Design review of a minibinder against a Rhodanobacter host attachment protein

The target is a Rhodanobacter protein annotated as required for attachment to host cells.

Target sequence: MKKIPTGAWVVVADGSGARLLRNVGKGLNVSLEQMKLVEPKDLASEGPAGRQPPERSTAETDAATFAKQLARRLNAAALKNEFSHLVLAADPQALGQMRPLLHEETARRMVEELNKSLFRAPLEEIERALKASW

The site combines a helical stretch, the strand that follows it and both ends of the target chain. The starting design is a 69-residue minibinder that meets this surface with its second and third helices.

Starting sequence: DREEIREALRAAFRVFRRAERKARGNPDFQRLRRLYRMLVRRIRRNGLNEDAFYRIRYQYRMFRRILRQ

The two are predicted to dock like this:
Amino acid sequence: MKKIPTGAWVVVADGSGARLLRNVGKGLNVSLEQMKLVEPKDLASEGPAGRQPPERSTAETDAATFAKQLARRLNAAALKNEFSHLVLAADPQALGQMRPLLHEETARRMVEELNKSLFRAPLEEIERALKASW
Amino acid sequence: DREEIREALRAAFRVFRRAERKARGNPDFQRLRRLYRMLVRRIRRNGLNEDAFYRIRYQYRMFRRILRQ
């Protein structure tokens, strides 16, 4: 029987934003509460990518910058020991961009990756996706 | 239960060995290898428990993903 750790952080993201959720379910039950909605403007104070404008498309550049800033926020939270288990759900490109940017303390807390963009999904759909994957 | 966790750990080690042979130069493998070493050290310090099981399962799945590339 699969069990998602109580207190696990579940981050669902795409290039337009991220939702920070926490599993408050116990045992085999998965029950998510949303802790924060994160938008690109909320991460701007983390600093931009720090590069000159690239030759690539603006949309591609914005998505890469968001993934970097989100990774930095997760790293800061991990270093403060704000979570012990992390589930990250995003499209494969975003996941690939984030993985090399995750601090060791964040990466060692990873317990699942979902190759799905669930940012706009209702919580019940996210819960079902977690149960199906687990 | 401890036997299920041991089986999971053995399975993860076998897939790690295959990934090591096939994907040595892959930067994604090198990052996962570092995490796997950290996990092994943590298991030696803290023992096999449910927390270790979640991390073993993650490592197993990620090594398998590399092998499918």

Binder helix 2 lies against target Pro100, Glu104, Ala107 and Arg108. Helix 3 runs along target Met110 to Glu113 and also reaches target Lys3, Pro5, His85 and Trp134. None of these binders has been made or assayed, so all structures and outcomes are computed predictions. Each round makes a replacement in the binder, starting from the best design so far, and is judged against that design.

1. Arg42Lys performs about the same as the starting design in silico and is not kept. On helix 2, the arginine sits close to the like charge of target Arg108. Lysine is also positive and stays near that residue, so the electrostatic situation probably changes little.

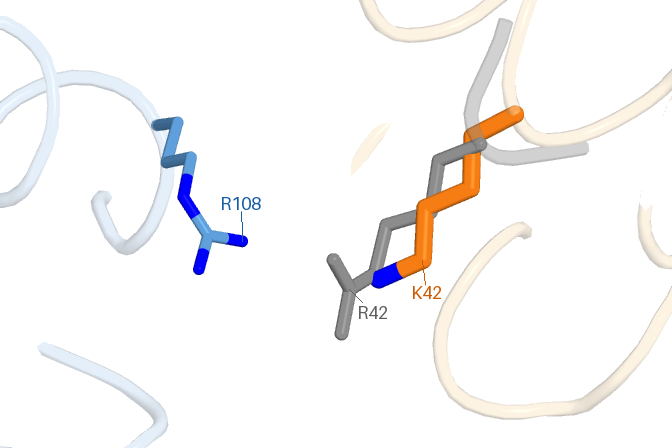
Arg42Lys beside target Arg108, with the old side chain in gray, the new one in orange and the target in blue. The close-ups each come from a single predicted structure, whose polar contacts are dashed; only those that persist from model to model count as bonds in the text.

2. Leu35Asn underperforms by a wide margin in silico. Leucine on helix 2 rests against target Ala107 and Arg108, whereas asparagine only grazes Ala107, and binder Met38 loses its own contact with Arg108. A polar amide seems a poor match for the alanine methyl group and the hydrocarbon portion of the arginine.

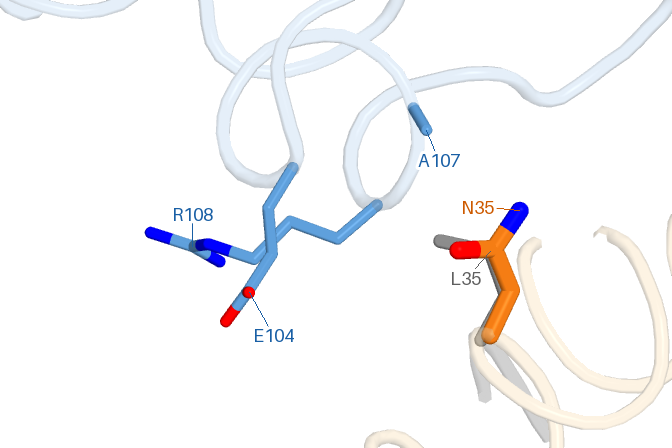
Leu35Asn with target Glu104, Ala107 and Arg108.

3. With Tyr54Gln, the design falls far behind in silico. This helix 3 tyrosine hydrogen-bonds to the backbone of target Lys3 and nestles among target Lys3, Pro5, Val111 and Trp134. The glutamine variant cannot be placed reliably on the target, which suggests that the ring helps anchor the complex.

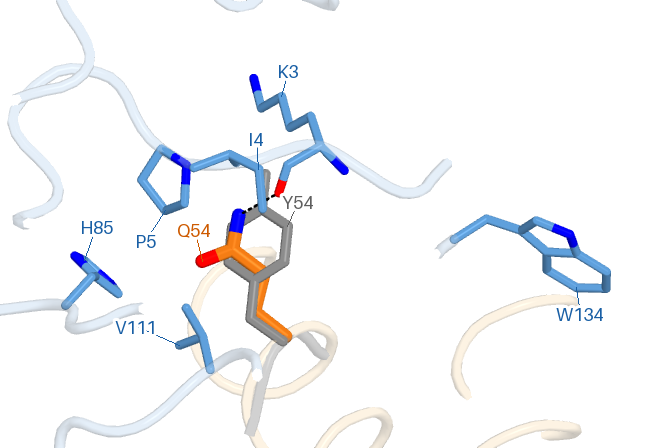
Tyr54Gln among target Lys3, Pro5, Val111 and Trp134.

4. Tyr54Glu also underperforms severely in silico. Again no dependable binding arrangement emerges, so there are no new contacts to interpret. Removing the ring and bringing a negative charge toward the nonpolar target Pro5 and Val111 may both be costly.

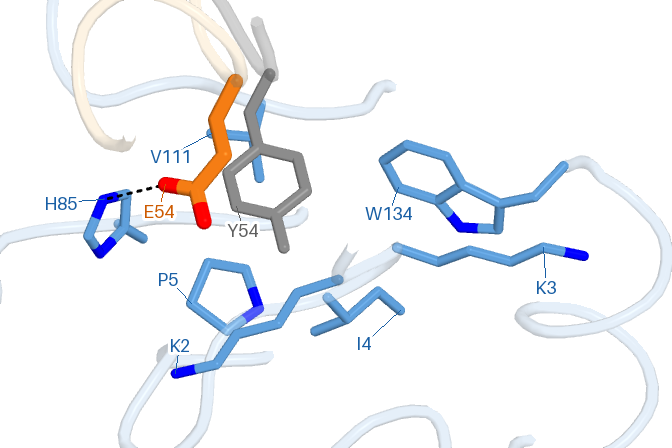
Tyr54Glu with target Lys2, Lys3, Pro5, Val111 and Trp134.

5. Arg31Phe underperforms the starting design in silico. The helix 2 arginine lies against target Pro100, while phenylalanine moves to target Arg99 and Ala107. Binder Arg65 gains a hydrogen bond to target Asn115, but binder Leu35, Tyr54 and Tyr58 lose packing with target Arg108, Trp134 and Glu113, respectively. The ring may find its new partners at the expense of the wider fit.

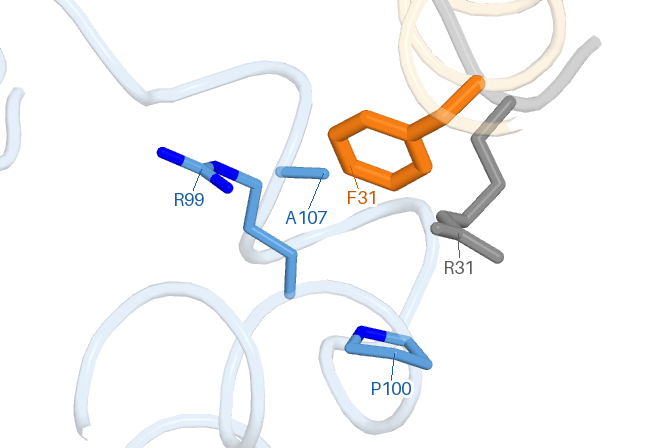
Arg31Phe near target Arg99, Pro100 and Ala107.

6. Met38Lys comes out roughly level in silico, and methionine stays. This helix 2 position trades packing against target Arg108 for packing and a salt bridge with target Glu104, while binder Arg34 loses its bridge to that glutamate. Binder Arg57 and Arg65 gain hydrogen bonds to the target backbone, and Tyr54 parts from target Trp134. The gains and losses appear to cancel.

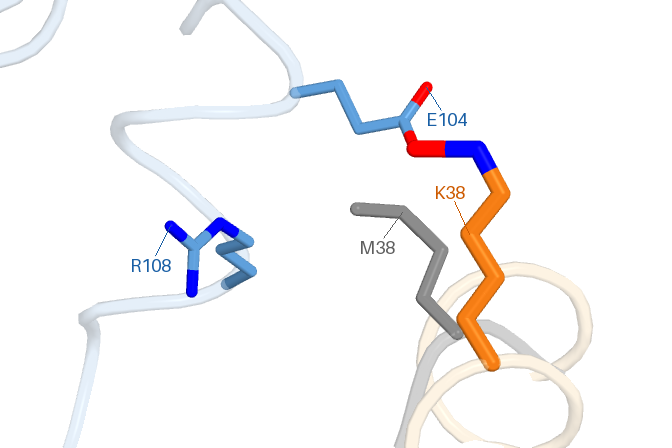
Met38Lys with target Glu104 and Arg108.

7. Tyr54Ala underperforms in silico, though less severely than the glutamine and glutamate replacements. Of the tyrosine's contacts, alanine retains only the one with target Val111, and binder Tyr58 stops packing against target Glu113. A methyl group probably fits the space but leaves much of it empty.

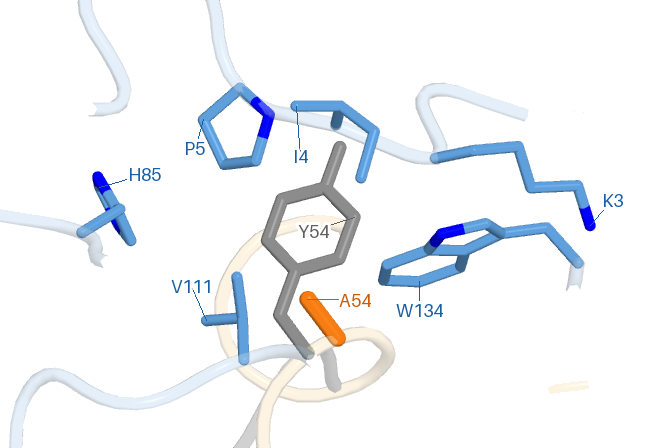
Tyr54Ala among target Lys3, Pro5, Val111 and Trp134.

8. The Glu50Tyr variant underperforms in silico. Glutamate near the start of helix 3 forms a salt bridge with target Lys3, and tyrosine finds no lasting partner in its place. The likely cost is a charge pair lost without any packing in return.

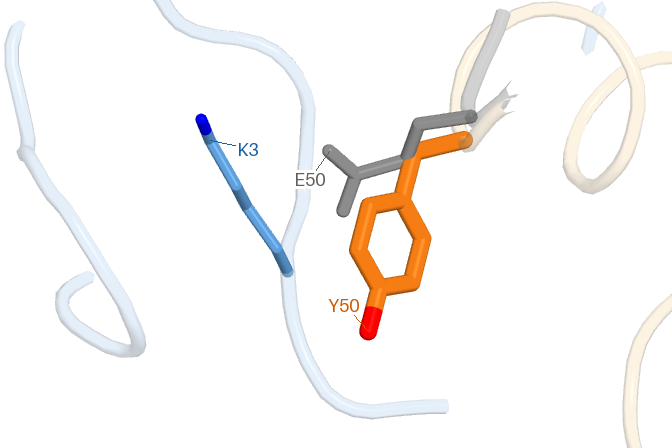
Glu50Tyr beside target Lys3.

9. Tyr58Val underperforms heavily in silico. From the middle of helix 3, the tyrosine covers target Met110, Val111, Glu112 and Glu113 and hydrogen-bonds to Glu113. With valine, the binder's placement becomes uncertain. A short, branched side chain presumably cannot span this stretch, and valine is also less favorable in a helix.

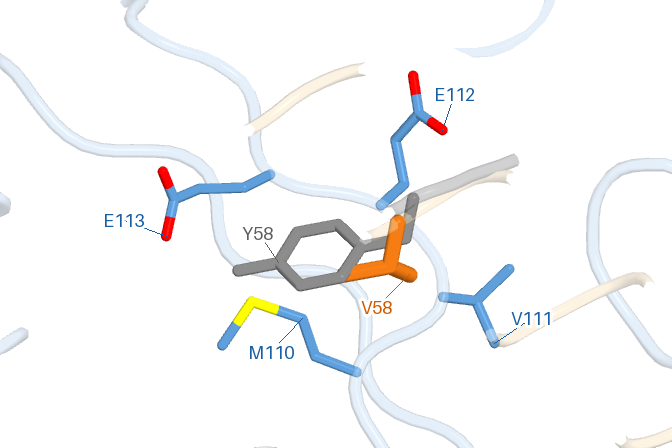
Tyr58Val with target Met110, Val111, Glu112 and Glu113.

10. In silico, Arg65Phe underperforms the starting design. The arginine, late in helix 3, lies near the positive charge of target Arg99, which phenylalanine merely brushes. Removing a like-charge pairing might be expected to help, so these contacts do not explain the decline.

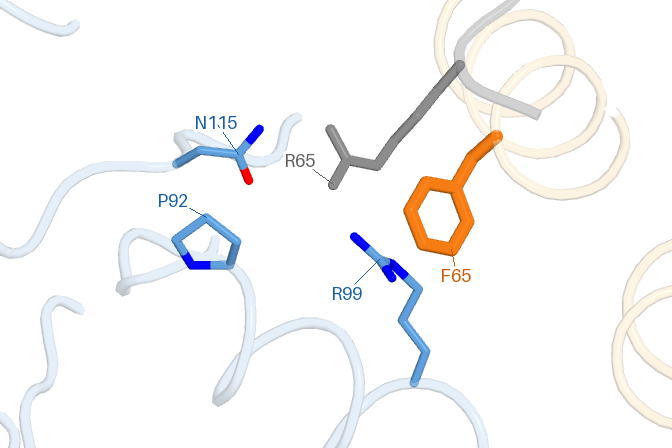
Arg65Phe near target Pro92, Arg99 and Asn115.

11. Tyr54Asn underperforms in silico. Asparagine preserves the hydrogen bond to the backbone of target Lys3 and the contact with target Val111, but gives up the ring's other packing. Elsewhere, binder Arg57 reaches target Lys2, and binder Arg55 no longer holds its charge close to target Arg108. The hydrogen bond alone appears unable to stand in for the aromatic surface.

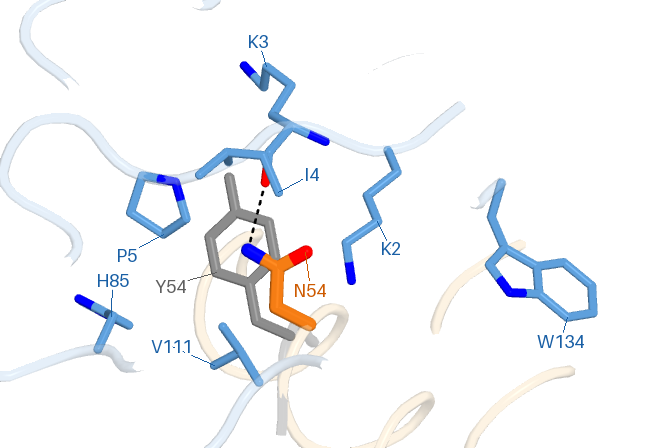
Tyr54Asn with target Lys2, Lys3, Pro5, Val111 and Trp134.

12. Arg42Leu leaves performance in silico essentially unchanged and is not adopted. Leucine removes the like charge near target Arg108 but makes no persistent contact, and binder Tyr54 loses touch with target Trp134. Together with the lysine result, this suggests that charge at position 42 matters little.

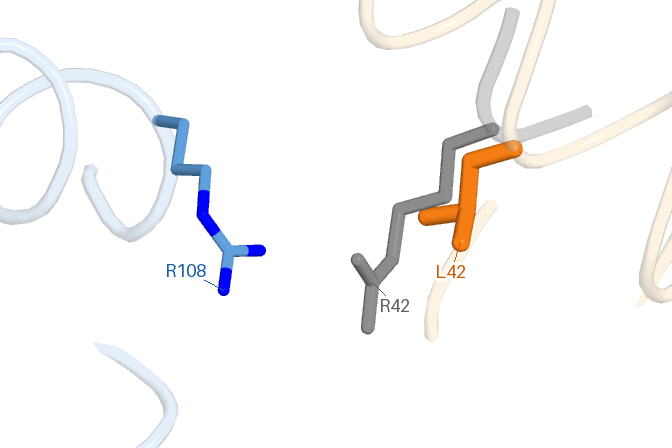
Arg42Leu beside target Arg108.

13. Arg31His underperforms in silico, leaving the starting design still the best so far. Like phenylalanine, histidine shifts from target Pro100 to Arg99, and binder Leu35 loses its packing with target Arg108. New hydrogen bonds from binder Arg65 to target Asn115 and the Glu113 backbone evidently do not compensate. Both rings may disturb how helix 2 sits.

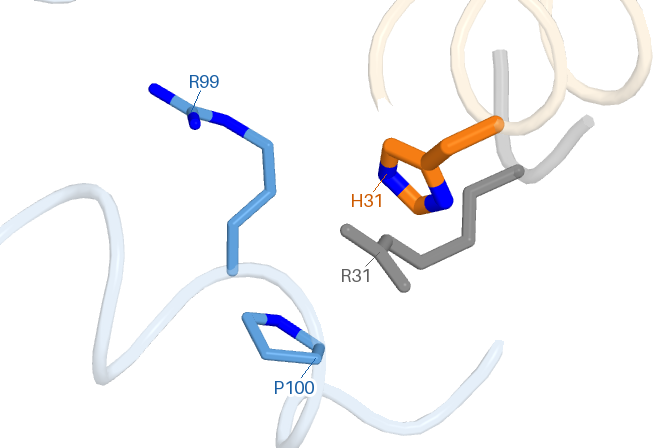
Arg31His near target Arg99 and Pro100.

14. Arg55Met outperforms the starting design in silico and is carried forward. The helix 3 arginine hydrogen-bonds to the backbones of target Ser84 and Arg108, but also brings its charge close to that of Arg108. Methionine instead packs against Arg108, plausibly replacing repulsion with a flexible nonpolar contact. Binder Arg42 now packs there too, and binder Arg57 bonds to the backbone of target Lys3. The gain comes even though binder Arg34 loses its salt bridge to target Glu104, and binder Tyr54 and Tyr58 lose packing with target Trp134 and Glu113, respectively.

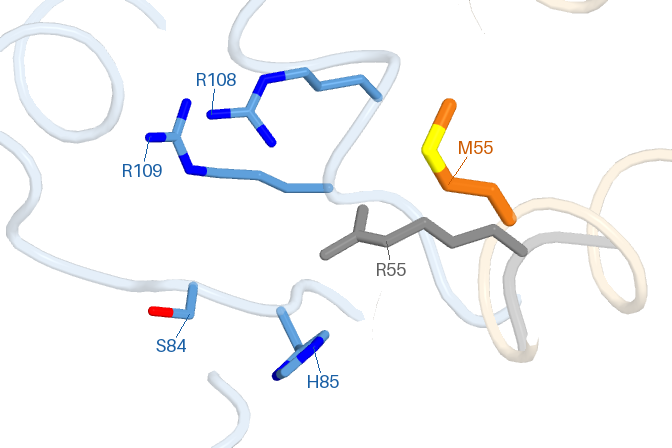
Arg55Met with target Ser84, His85, Arg108 and Arg109.

15. Tyr58Trp, made on the Arg55Met design, underperforms it in silico. Tryptophan keeps the packing along target Met110 to Glu112 and extends it to Glu113, but lacks the tyrosine's hydrogen bond to that glutamate. The result suggests that a well-placed hydroxyl is worth more here than a larger ring.

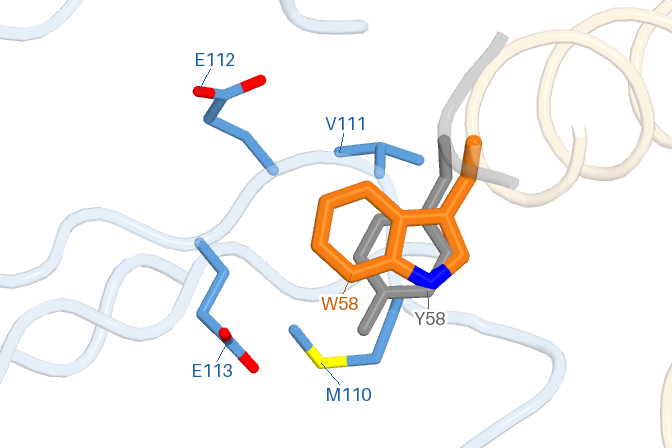
Tyr58Trp with target Met110, Val111, Glu112 and Glu113.

16. With Met62Gln, the binder outperforms the best design so far in silico, and the replacement is kept. Methionine on helix 3 simply leans against target Glu113, whereas glutamine hydrogen-bonds to it. Binder Tyr58 also regains its packing with Glu113, and binder Arg65 settles against target Arg99. An amide probably suits this polar part of the strand better than a thioether does.

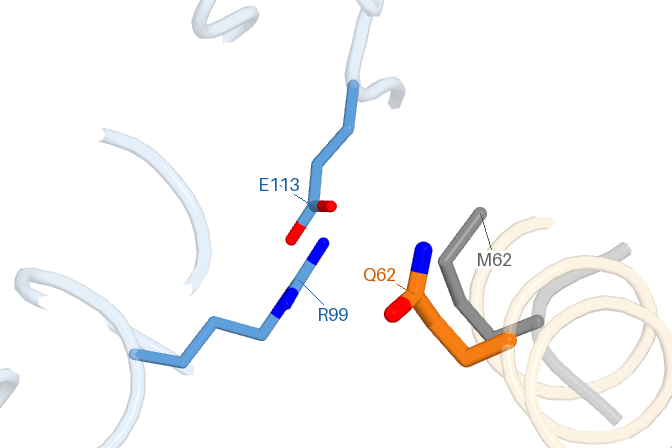
Met62Gln near target Arg99 and Glu113.

17. Leu32Met outperforms the Arg55Met + Met62Gln design in silico and joins those replacements. Neither leucine nor methionine at this helix 2 position makes a sustained contact with the target, so the interface offers no explanation. An effect on the binder's internal packing is possible but unproven.

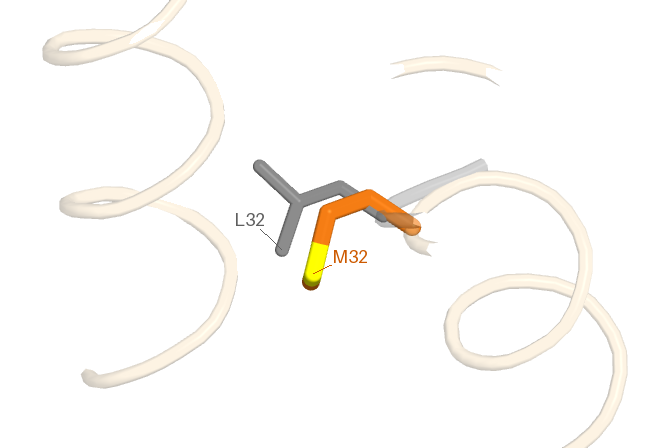
Leu32Met, with no target residue near enough to be drawn.

18. Arg65Ile underperforms the best design so far in silico and is dropped. In this background the arginine packs against target Arg99 despite their like charges. Isoleucine holds no stable contact, and although binder Arg31 picks up packing with Arg99, binder Gln62 loses its hydrogen bond to target Glu113. Arginine's long, flexible side chain may suit this edge better than either hydrophobic replacement.

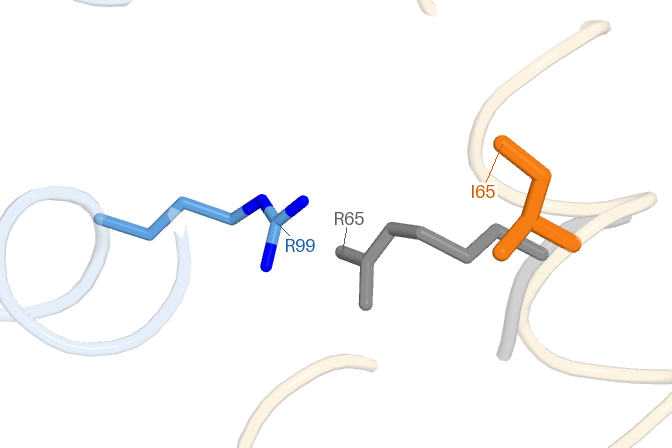
Arg65Ile beside target Arg99.

The best design overall is Leu32Met + Arg55Met + Met62Gln. It outperforms the starting design by a large margin in silico, and its interface is predicted with confidence.

Final sequence: DREEIREALRAAFRVFRRAERKARGNPDFQRMRRLYRMLVRRIRRNGLNEDAFYMIRYQYRQFRRILRQ

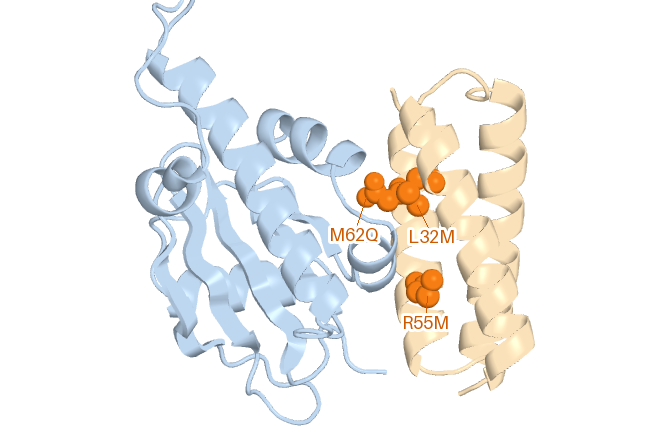
The final complex, with the target in pale blue, the binder in pale orange and the side chains that differ from the start as orange spheres.

The predictions favor an interface built on two helix 3 tyrosines and a helix 2 leucine. In the final model, binder Tyr54 sits against target Lys2, Pro5 and Val111, with its hydrogen bond now going to the Lys2 backbone. Binder Tyr58 covers target Met110, Val111 and Glu113 and hydrogen-bonds to the glutamate, while binder Leu35 gives target Ala107 a nonpolar partner. Every replacement tried at these positions weakens predicted binding, most of all glutamine or glutamate at 54, valine at 58 and asparagine at 35.

Around this core, the predictions favor an uncharged, flexible methionine at binder position 55 against target Arg108, and a hydrogen-bonding glutamine at 62 against target Glu113. Methionine at 32 is also preferred, for reasons the contacts leave open, and positions 38 and 42 tolerate the replacements tried. The models argue against rings in place of binder Arg31, tyrosine in place of Glu50 and hydrophobic residues in place of Arg65. Like charges across the interface are best judged individually, since replacing the binder's arginine with a nonpolar residue is predicted to help at 55, make little difference at 42 and hurt at 65.